A lysine lies close to an aspartate on the flagellar protein FlgN from the Terrabacteria group, placing opposite charges together in a helical site rich in nonpolar side chains. This protein is our target, and the starting design is a 76-residue minibinder with three helices. All structures and binding outcomes here are computed, and none is measured.

Target sequence: MIKEQIQQLETIIDKEIDGYKNIEKLYADKKELLVHGKASELFDVDAKIQNLYKNISNLSDARKNVTKAMEIPTFSLTDIINKIKDKDEESAKKLESKKEEVKQLAQRIFELEKVNMELLKHGMHVTNKTLEIIIKGLKPITNEYNGKGENITKNQLEMSSIVEEA

Starting binder: MKFTIKELAEAFVESLKEAIKLAKPIADFIDDGDKEIRKQYISYIMKEAAFLLKYVLTDPEYKEALDEIEKAIDKI

Here is the predicted structure of the unmutated complex.
């Protein structure tokens, strides 16, 4: 009964780990595309990341449902391990190893994320300096299009939604 | 780099979405102290990027959008 729930946790977490490994690979692909690629290829990789996130989110929800069935008041894997270690030390050791593996994966993913953000920021800085000379001649056309508000309002809404979700 | 400024801005928005969405399910596997440190790193990166985008994109409408993002980041 409790062993079956622990085995369900292990299975779900293994699938989450596989998902995070695939995220790491896609973030590495994204890095290469930011250096050498085209926008369409970059946006295709971002679509794959979004689909993979959806899978990981569903697995996370499934894991939380198992935690609720075990009557543990938090979703912290550390708390789950502490609750079971006296009764099932072997399973507690397996879960501790999986926790450490996710932590290592998260560290590598966040390092890739930082590198990709720096590449994007650098590209925006370089591109803007190049465009400043041209923009003085084209600014009335660009401002009229952007000044209609619809595209800029959409971008404002999307960015606000992203941060609110965090 | 072979991207327009608009393409870079769109890719940056996607990167912000990805960072936020992935941080949430990962948090259950790390301790509360590590979770808070990662939120601080994400908030710092987003704030720095929003500031740079506001400086790089001189149109007033982009500056307003980036100001709203900075305000929302402070709530993280």
């Amino acid at each position: 009964m409790i062993k079956e729930q622990i085995q369900q946790l292990e299975t779900i977490i293994d699938k989450e780990i596989d998902g995070y490994k695939n995220i790491e690979k896609l973030y590495a692909d994204k890095k290469e595309l930011l250096v050498h690629g085209k926008a369409s290829e970059l946006f295709d990789v971002d679509a794959k990341i979004q689909n993979l996130y959806k899978n990981i989110s569903n697995l996370s929800d499934a894991r939380k449902n198992v935690t609720k069935a075990m009557e543990i008041p938090t979703f912290s894997l550390t708390d789950i391990i502490n609750k079971i270690k006296d009764k099932d030390e072997e399973s507690a050791k397996k879960l501790e190893s999986k926790k450490e593996e996710v932590k290592q994966l998260a560290q590598r993913i966040f390092e890739l994320e930082k590198v990709n953000m720096e590449l994007l920021k650098h590209g925006m800085h370089v591109t803007n300096k190049t465009l400043e000379i041209i923009i003085k001649g084209l600014k009335p056309i660009t401002n009229e299009y952007n000044g209609k508000g619809e595209n800029i309002t959409k971008n404002q809404l999307e960015m606000s939604s992203i941060v609110e979700e965090a | 780099m072979k991207f327009t400024i608009k393409e870079l801005a769109e890719a940056f928005v996607e990167s912000l979405k990805e960072a936020i969405k992935l941080a949430k399910p990962i948090a259950d596997f790390i301790d509360d102290g590590d979770k808070e440190i990662r939120k601080q790193y994400i908030s710092y990166i987003m704030k720095e990027a929003a500031f740079l985008l506001k400086y790089v994109l001189t149109d007033p409408e982009y500056k307003e959008a980036l100001d709203e993002i900075e305000k929302a980041i402070d709530k993280i």

Each step mutates the reference, meaning the best binder so far, and is judged against it.

## Step 1: Positions 5, 19 and 22

Q: Taken together, are I to L at position 5, A to M at position 19 and L to F at position 22 affinity-enhancing, affinity-reducing or neutral?

A: Enhancing, by prediction, so this becomes the reference. All three lie in helix 1. Binder L5 adds target M124 and N128 to its contact with T127. Binder M19 reaches beyond target E113 to F110 and M117. Where leucine only grazed target Y53, binder F22 nestles among target Y20, Y53, A106 and I109. Fuller nonpolar packing probably helps, but the binder also shifts, and no single mutation can take the credit.

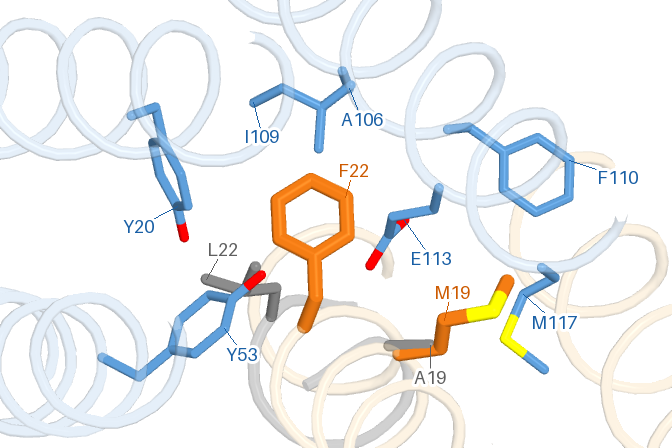
L to F at position 22 and A to M at position 19, old side chains gray and new orange, with target Y20, Y53, F110 and M117 in blue. The close-ups each come from a single predicted structure, whose polar contacts are dashed; the description keeps to bonds found in a majority of the models.

## Step 2: Position 29

Q: Can F to R at position 29 out-bind the reference?

A: No, it is predicted to fall far short. Late in helix 1, the phenylalanine rests against target I13, R63, L77 and V102, with a backbone hydrogen bond to L77. The arginine variant cannot be placed reliably. A positive charge plausibly suits neither the greasy pocket nor target R63.

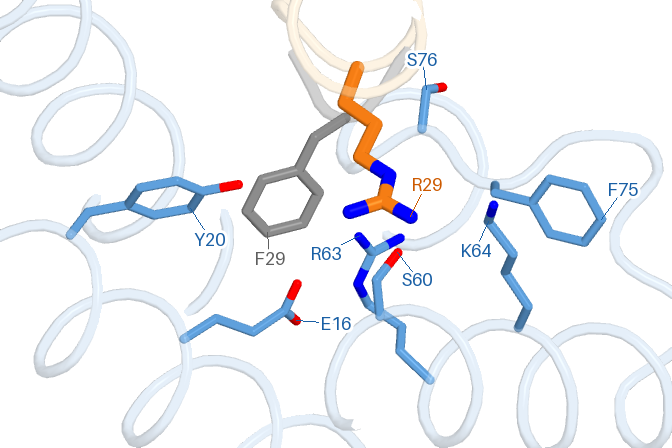
F to R at position 29, overlaid on the earlier pose, with target E16, Y20 and R63.

## Step 3: Position 31

Q: Would dropping D to L at position 31 mean missing a better binder?

A: No, predicted binding declines sharply. This loop aspartate only brushes target S76 and T78. Leucine finds no lasting partner, and the binder moves. Such faint contacts do not explain so large a loss.

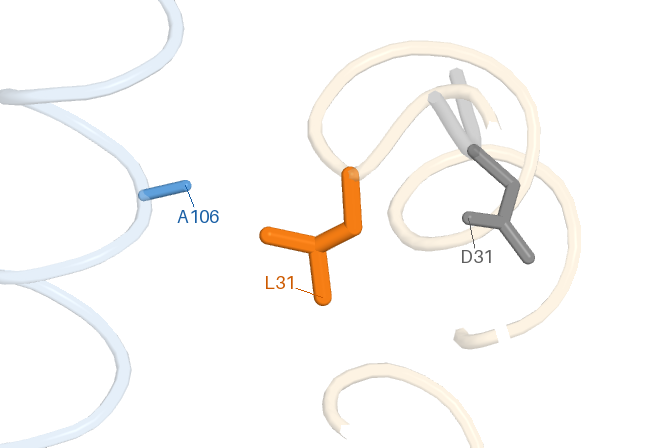
D to L at position 31, with the old binder overlaid on the new pose and target A106 shown.

## Step 4: Positions 22 and 41

Q: Do F to L at position 22 and Y to T at position 41 weaken or strengthen the association?

A: They weaken it in the model. Binder L22 keeps the ring's partners and adds target F110, which position 41 in helix 2 touches before and after. The smaller side chains may fill the space less well, though their effects cannot be separated.

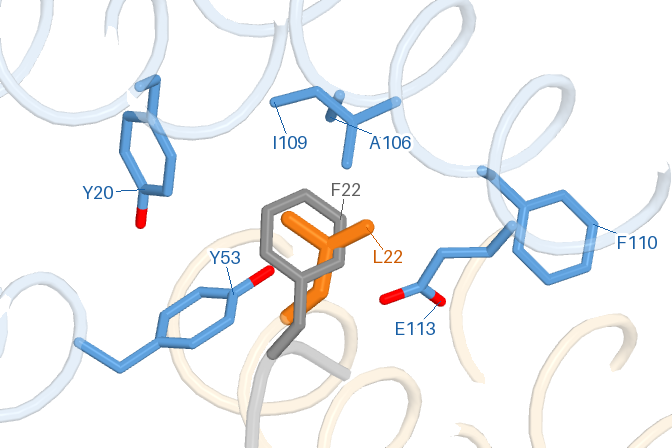
F to L at position 22, with target Y20, Y53, A106, I109 and F110.

## Step 5: Position 4

Q: Would you expect T to Q at position 4 to help the binder engage the target?

A: No, predicted engagement seems unaffected. In the opening loop, threonine has no steady partner and glutamine merely skims target T127. Nearby, binder M1 gains target L131 while binder F3 loses target L34, K38 and A39. The reference stays.

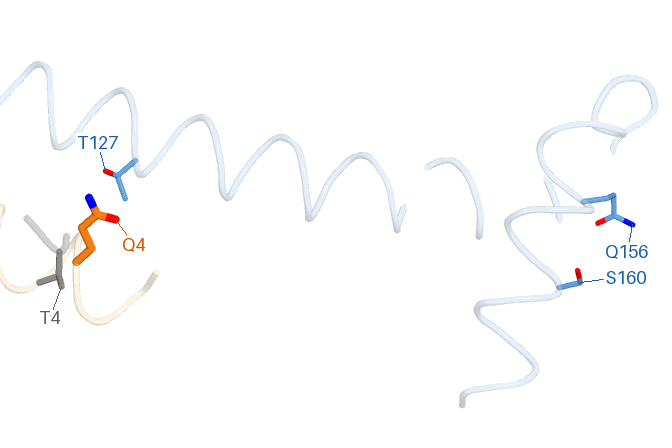
T to Q at position 4, with target T127, Q156 and S160.

## Step 6: Position 44

Q: How would you categorise the effect of Y to H at position 44 on affinity?

A: As a predicted reduction. The helix 2 tyrosine lies against target F110, K114 and M117, whereas histidine keeps only K114. Binder E14 also loses its hydrogen bond to target Q50. Either loss might contribute.

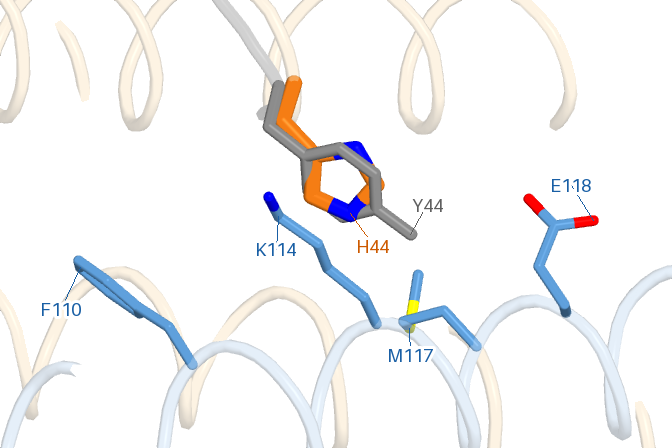
Y to H at position 44, with target F110, K114 and M117.

## Step 7: Positions 18 and 29

Q: Can a variant with E to L at position 18 and F to Y at position 29 out-bind the reference?

A: No, its computed binding falls short. In helix 1, binder L18 lies against target I49, Q50 and Y53 but gives up the salt bridge to target K30. Binder Y29 gains a hydrogen bond to target E16, yet loses target I13 and the backbone bond to L77. Either mutation could be a polarity mismatch.

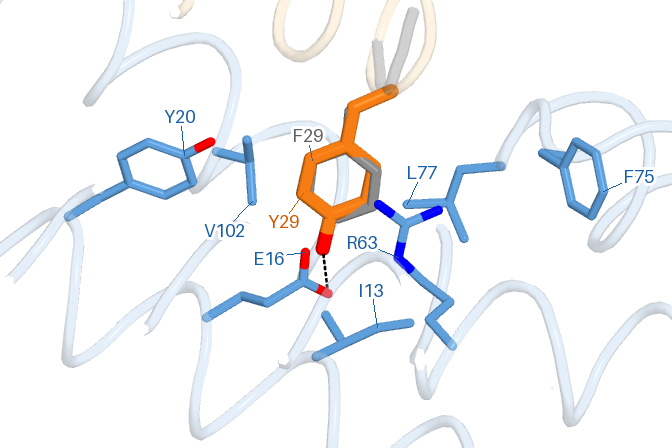
F to Y at position 29, with target I13, E16, R63, L77 and V102.

## Step 8: Positions 2, 8 and 18

Q: If we set aside K to N at position 2, L to Q at position 8 and E to Q at position 18, do we miss a better binder?

A: No, the trio is predicted to bind about the same and is not kept. Binder Q18 trades the salt bridge with target K30 and the like charge beside D46 for hydrogen bonds to both and to target Y27. Binder Q8, in helix 1, adds hydrogen bonds to target T127 and the M124 backbone, while loop position 2 loses its faint touch on target G37. Gains and costs may cancel.

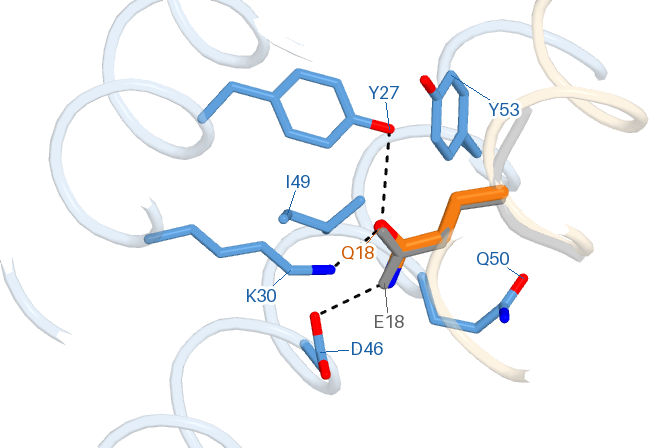
E to Q at position 18, with target Y27, K30 and D46.

## Step 9: Position 44

Q: Does Y to K at position 44 weaken or strengthen the association?

A: Neither, by prediction, so the reference stands. Lysine keeps target F110 and K114, loses M117 and forms a salt bridge with E118. It also approaches target K121, whose positive charge may offset that attraction.

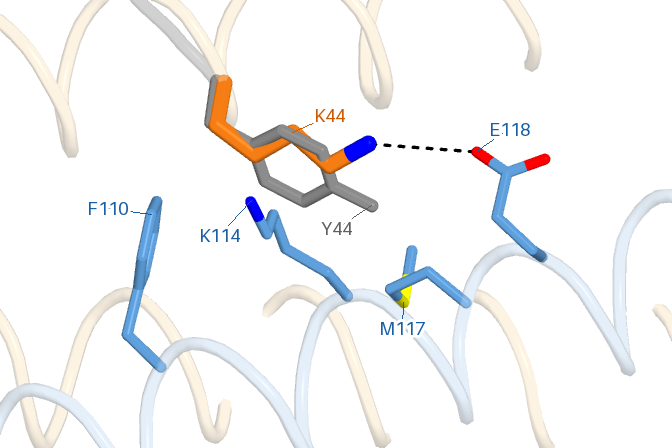
Y to K at position 44, with target F110, K114, M117 and E118.

## Step 10: Positions 8, 21 and 55

Q: Should L to H at position 8, K to N at position 21 and Y to T at position 55 help engagement?

A: No, they are expected to hinder it. In helix 1, position 8 still meets target G123 and M124, and position 21 still meets target Y53. In helix 2, binder Y55 covered target M124 and N128, but threonine hardly reaches M124. That lost packing is a plausible cause, though not an isolated one.

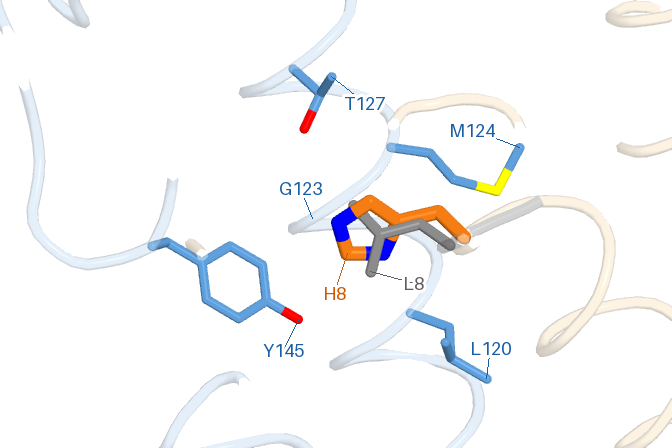
L to H at position 8, with target G123, M124 and T127.

## Step 11: Position 37

Q: Is I to T at position 37 affinity-enhancing, affinity-reducing or neutral?

A: Enhancing in the model, and it joins the reference. Neither side chain at this helix 2 position holds a steady contact with the target. The binder settles differently, but the contacts leave the gain unexplained.

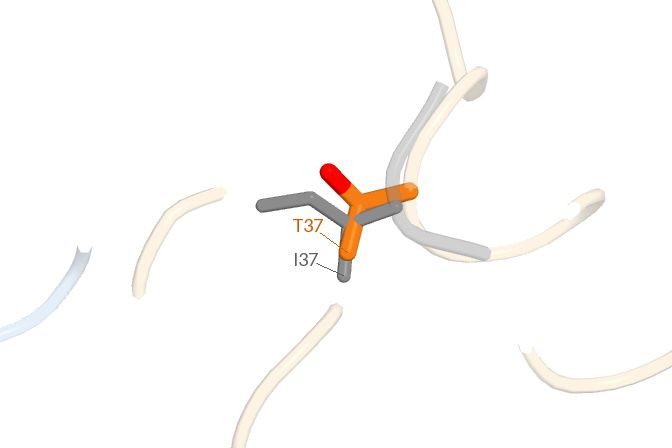
I to T at position 37, with no target residue near enough to draw.

## Step 12: Positions 18 and 44

Q: Can E to Q at position 18 with Y to N at position 44 out-bind the reference?

A: Yes, it is predicted to, and both mutations are carried forward. Binder Q18 hydrogen-bonds to target K30 and D46, keeps Y27 and I49, and adds Y53. Binder N44 retains the tyrosine's current partners, target F110 and K114. Relief of repulsion from target D46 is a reasonable explanation, but glutamine is never tested alone, and its combination in step 8 only tied.

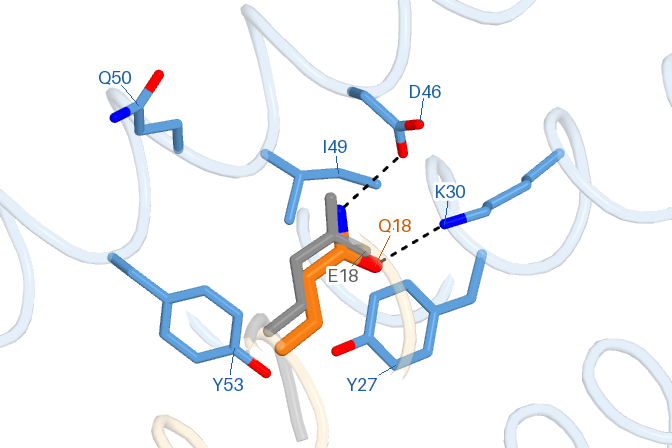
E to Q at position 18, with target Y27, K30, D46, I49 and Y53.

## Step 13: Positions 25, 42 and 70

Q: Would discarding P to S at position 25, I to V at position 42 and E to Q at position 70 cost us a better binder?

A: No, modelled binding is about the same, and the reference stays. In helix 1, serine hydrogen-bonds to target Y20, which proline only grazed. Positions 42 and 70, in helices 2 and 3, have no lasting target contact before or after.

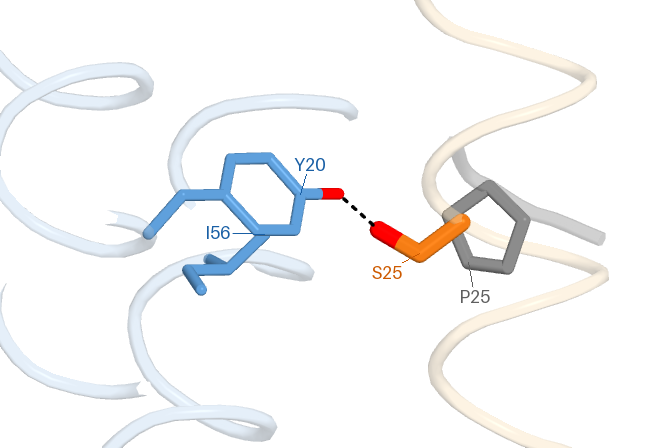
P to S at position 25, with target Y20 and I56.

## Step 14: Position 25

Q: Does P to S at position 25, by itself, weaken or strengthen the association?

A: It greatly weakens the predicted association. The hydrogen bond to target Y20 forms again, but now the binder shifts, and its Q40 and N44 leave target F110. The accompanying mutations in step 13 apparently compensate, in a way the contacts do not reveal.

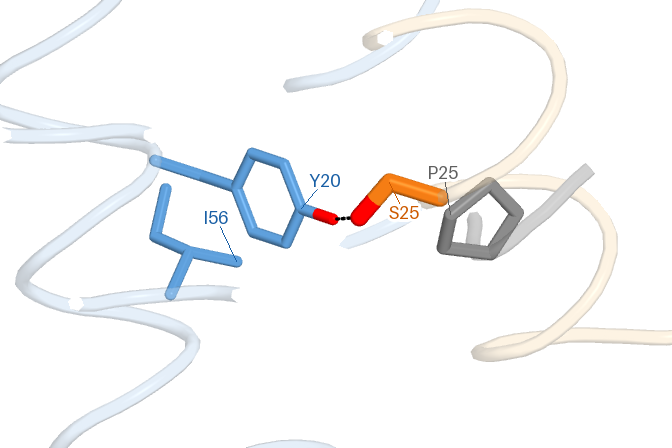
P to S at position 25, with target Y20 and I56.

## Step 15: Position 31

Q: Would you expect D to I at position 31 to help engagement?

A: No, it is predicted to hinder it severely. This residue's backbone hydrogen bond moves from target T78 to S76 as the binder repositions. Binder F29 loses its backbone bond to target L77, and binder D32 its salt bridge to target K103. Since leucine also fares badly, aspartate may support the loop's shape.

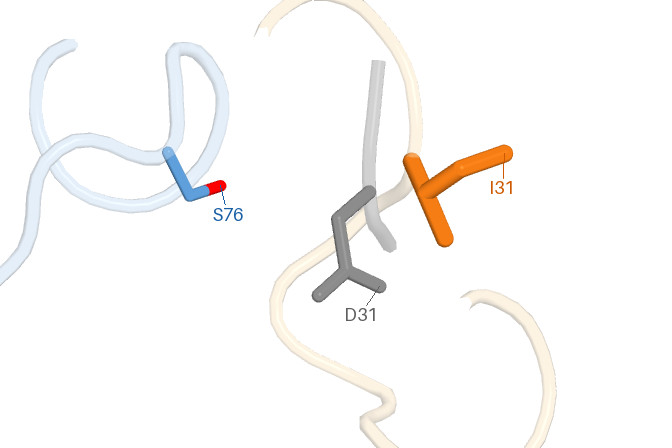
D to I at position 31, with target S76.

## Step 16: Position 8

Q: On its own, is L to Q at position 8 affinity-enhancing, affinity-reducing or neutral?

A: Reducing, as computed. Glutamine keeps target G123 and M124 and adds the hydrogen bonds seen in step 8. However, the binder shifts, and its F22 exchanges target A106 and I109 for I23 and Y27. The disturbed packing may outweigh the new bonds.

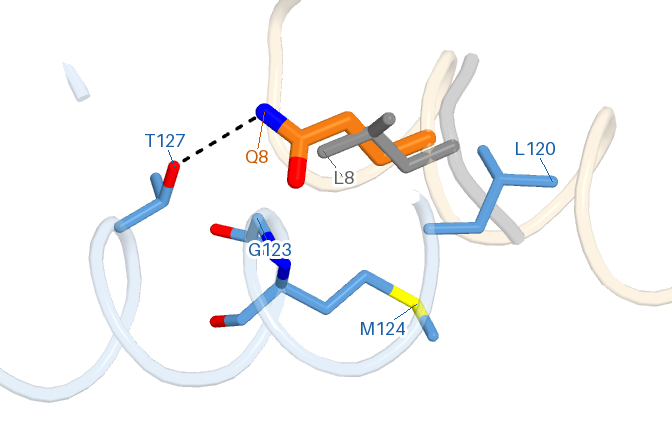
L to Q at position 8, with target G123, M124 and T127.

## What the target wants

The best design comes from step 12 and is predicted to bind far better than the start. It carries L5, Q18, M19, F22, T37 and N44 as its new residues.

Final binder: MKFTLKELAEAFVESLKQMIKFAKPIADFIDDGDKETRKQYISNIMKEAAFLLKYVLTDPEYKEALDEIEKAIDKI

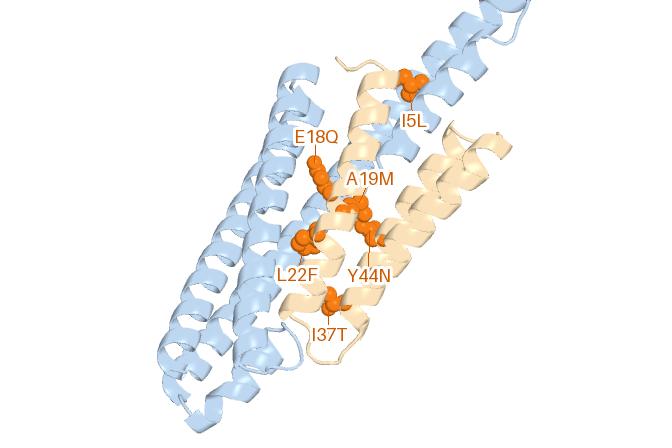
The final complex, with the target pale blue, the binder pale orange and side chains that differ from the start as orange spheres.

The predictions favor a nonpolar face along binder helix 1: leucines at positions 5 and 8 against target M124, methionine at 19 against target M117, and phenylalanine at 22 among target Y20, Y53 and I109. At 18, they favor a neutral amide that bonds to both target K30 and D46. Support for positions 5, 18, 19 and 22 comes only from combined mutations.

Single mutations support phenylalanine at 29, in the pocket by target L77, along with proline at 25, aspartate at 31 and threonine at 37. Position 44, facing target F110 and K114, need not be aromatic: lysine ties with tyrosine and asparagine appears in the best design, although histidine does worse.

The predictions argue against arginine at 29, branched nonpolar residues at 31, and serine at 25 or glutamine at 8 as lone mutations. In those last two cases, new hydrogen bonding comes with a shifted binder and weaker predicted binding, so judge each added bond by what happens across the whole interface.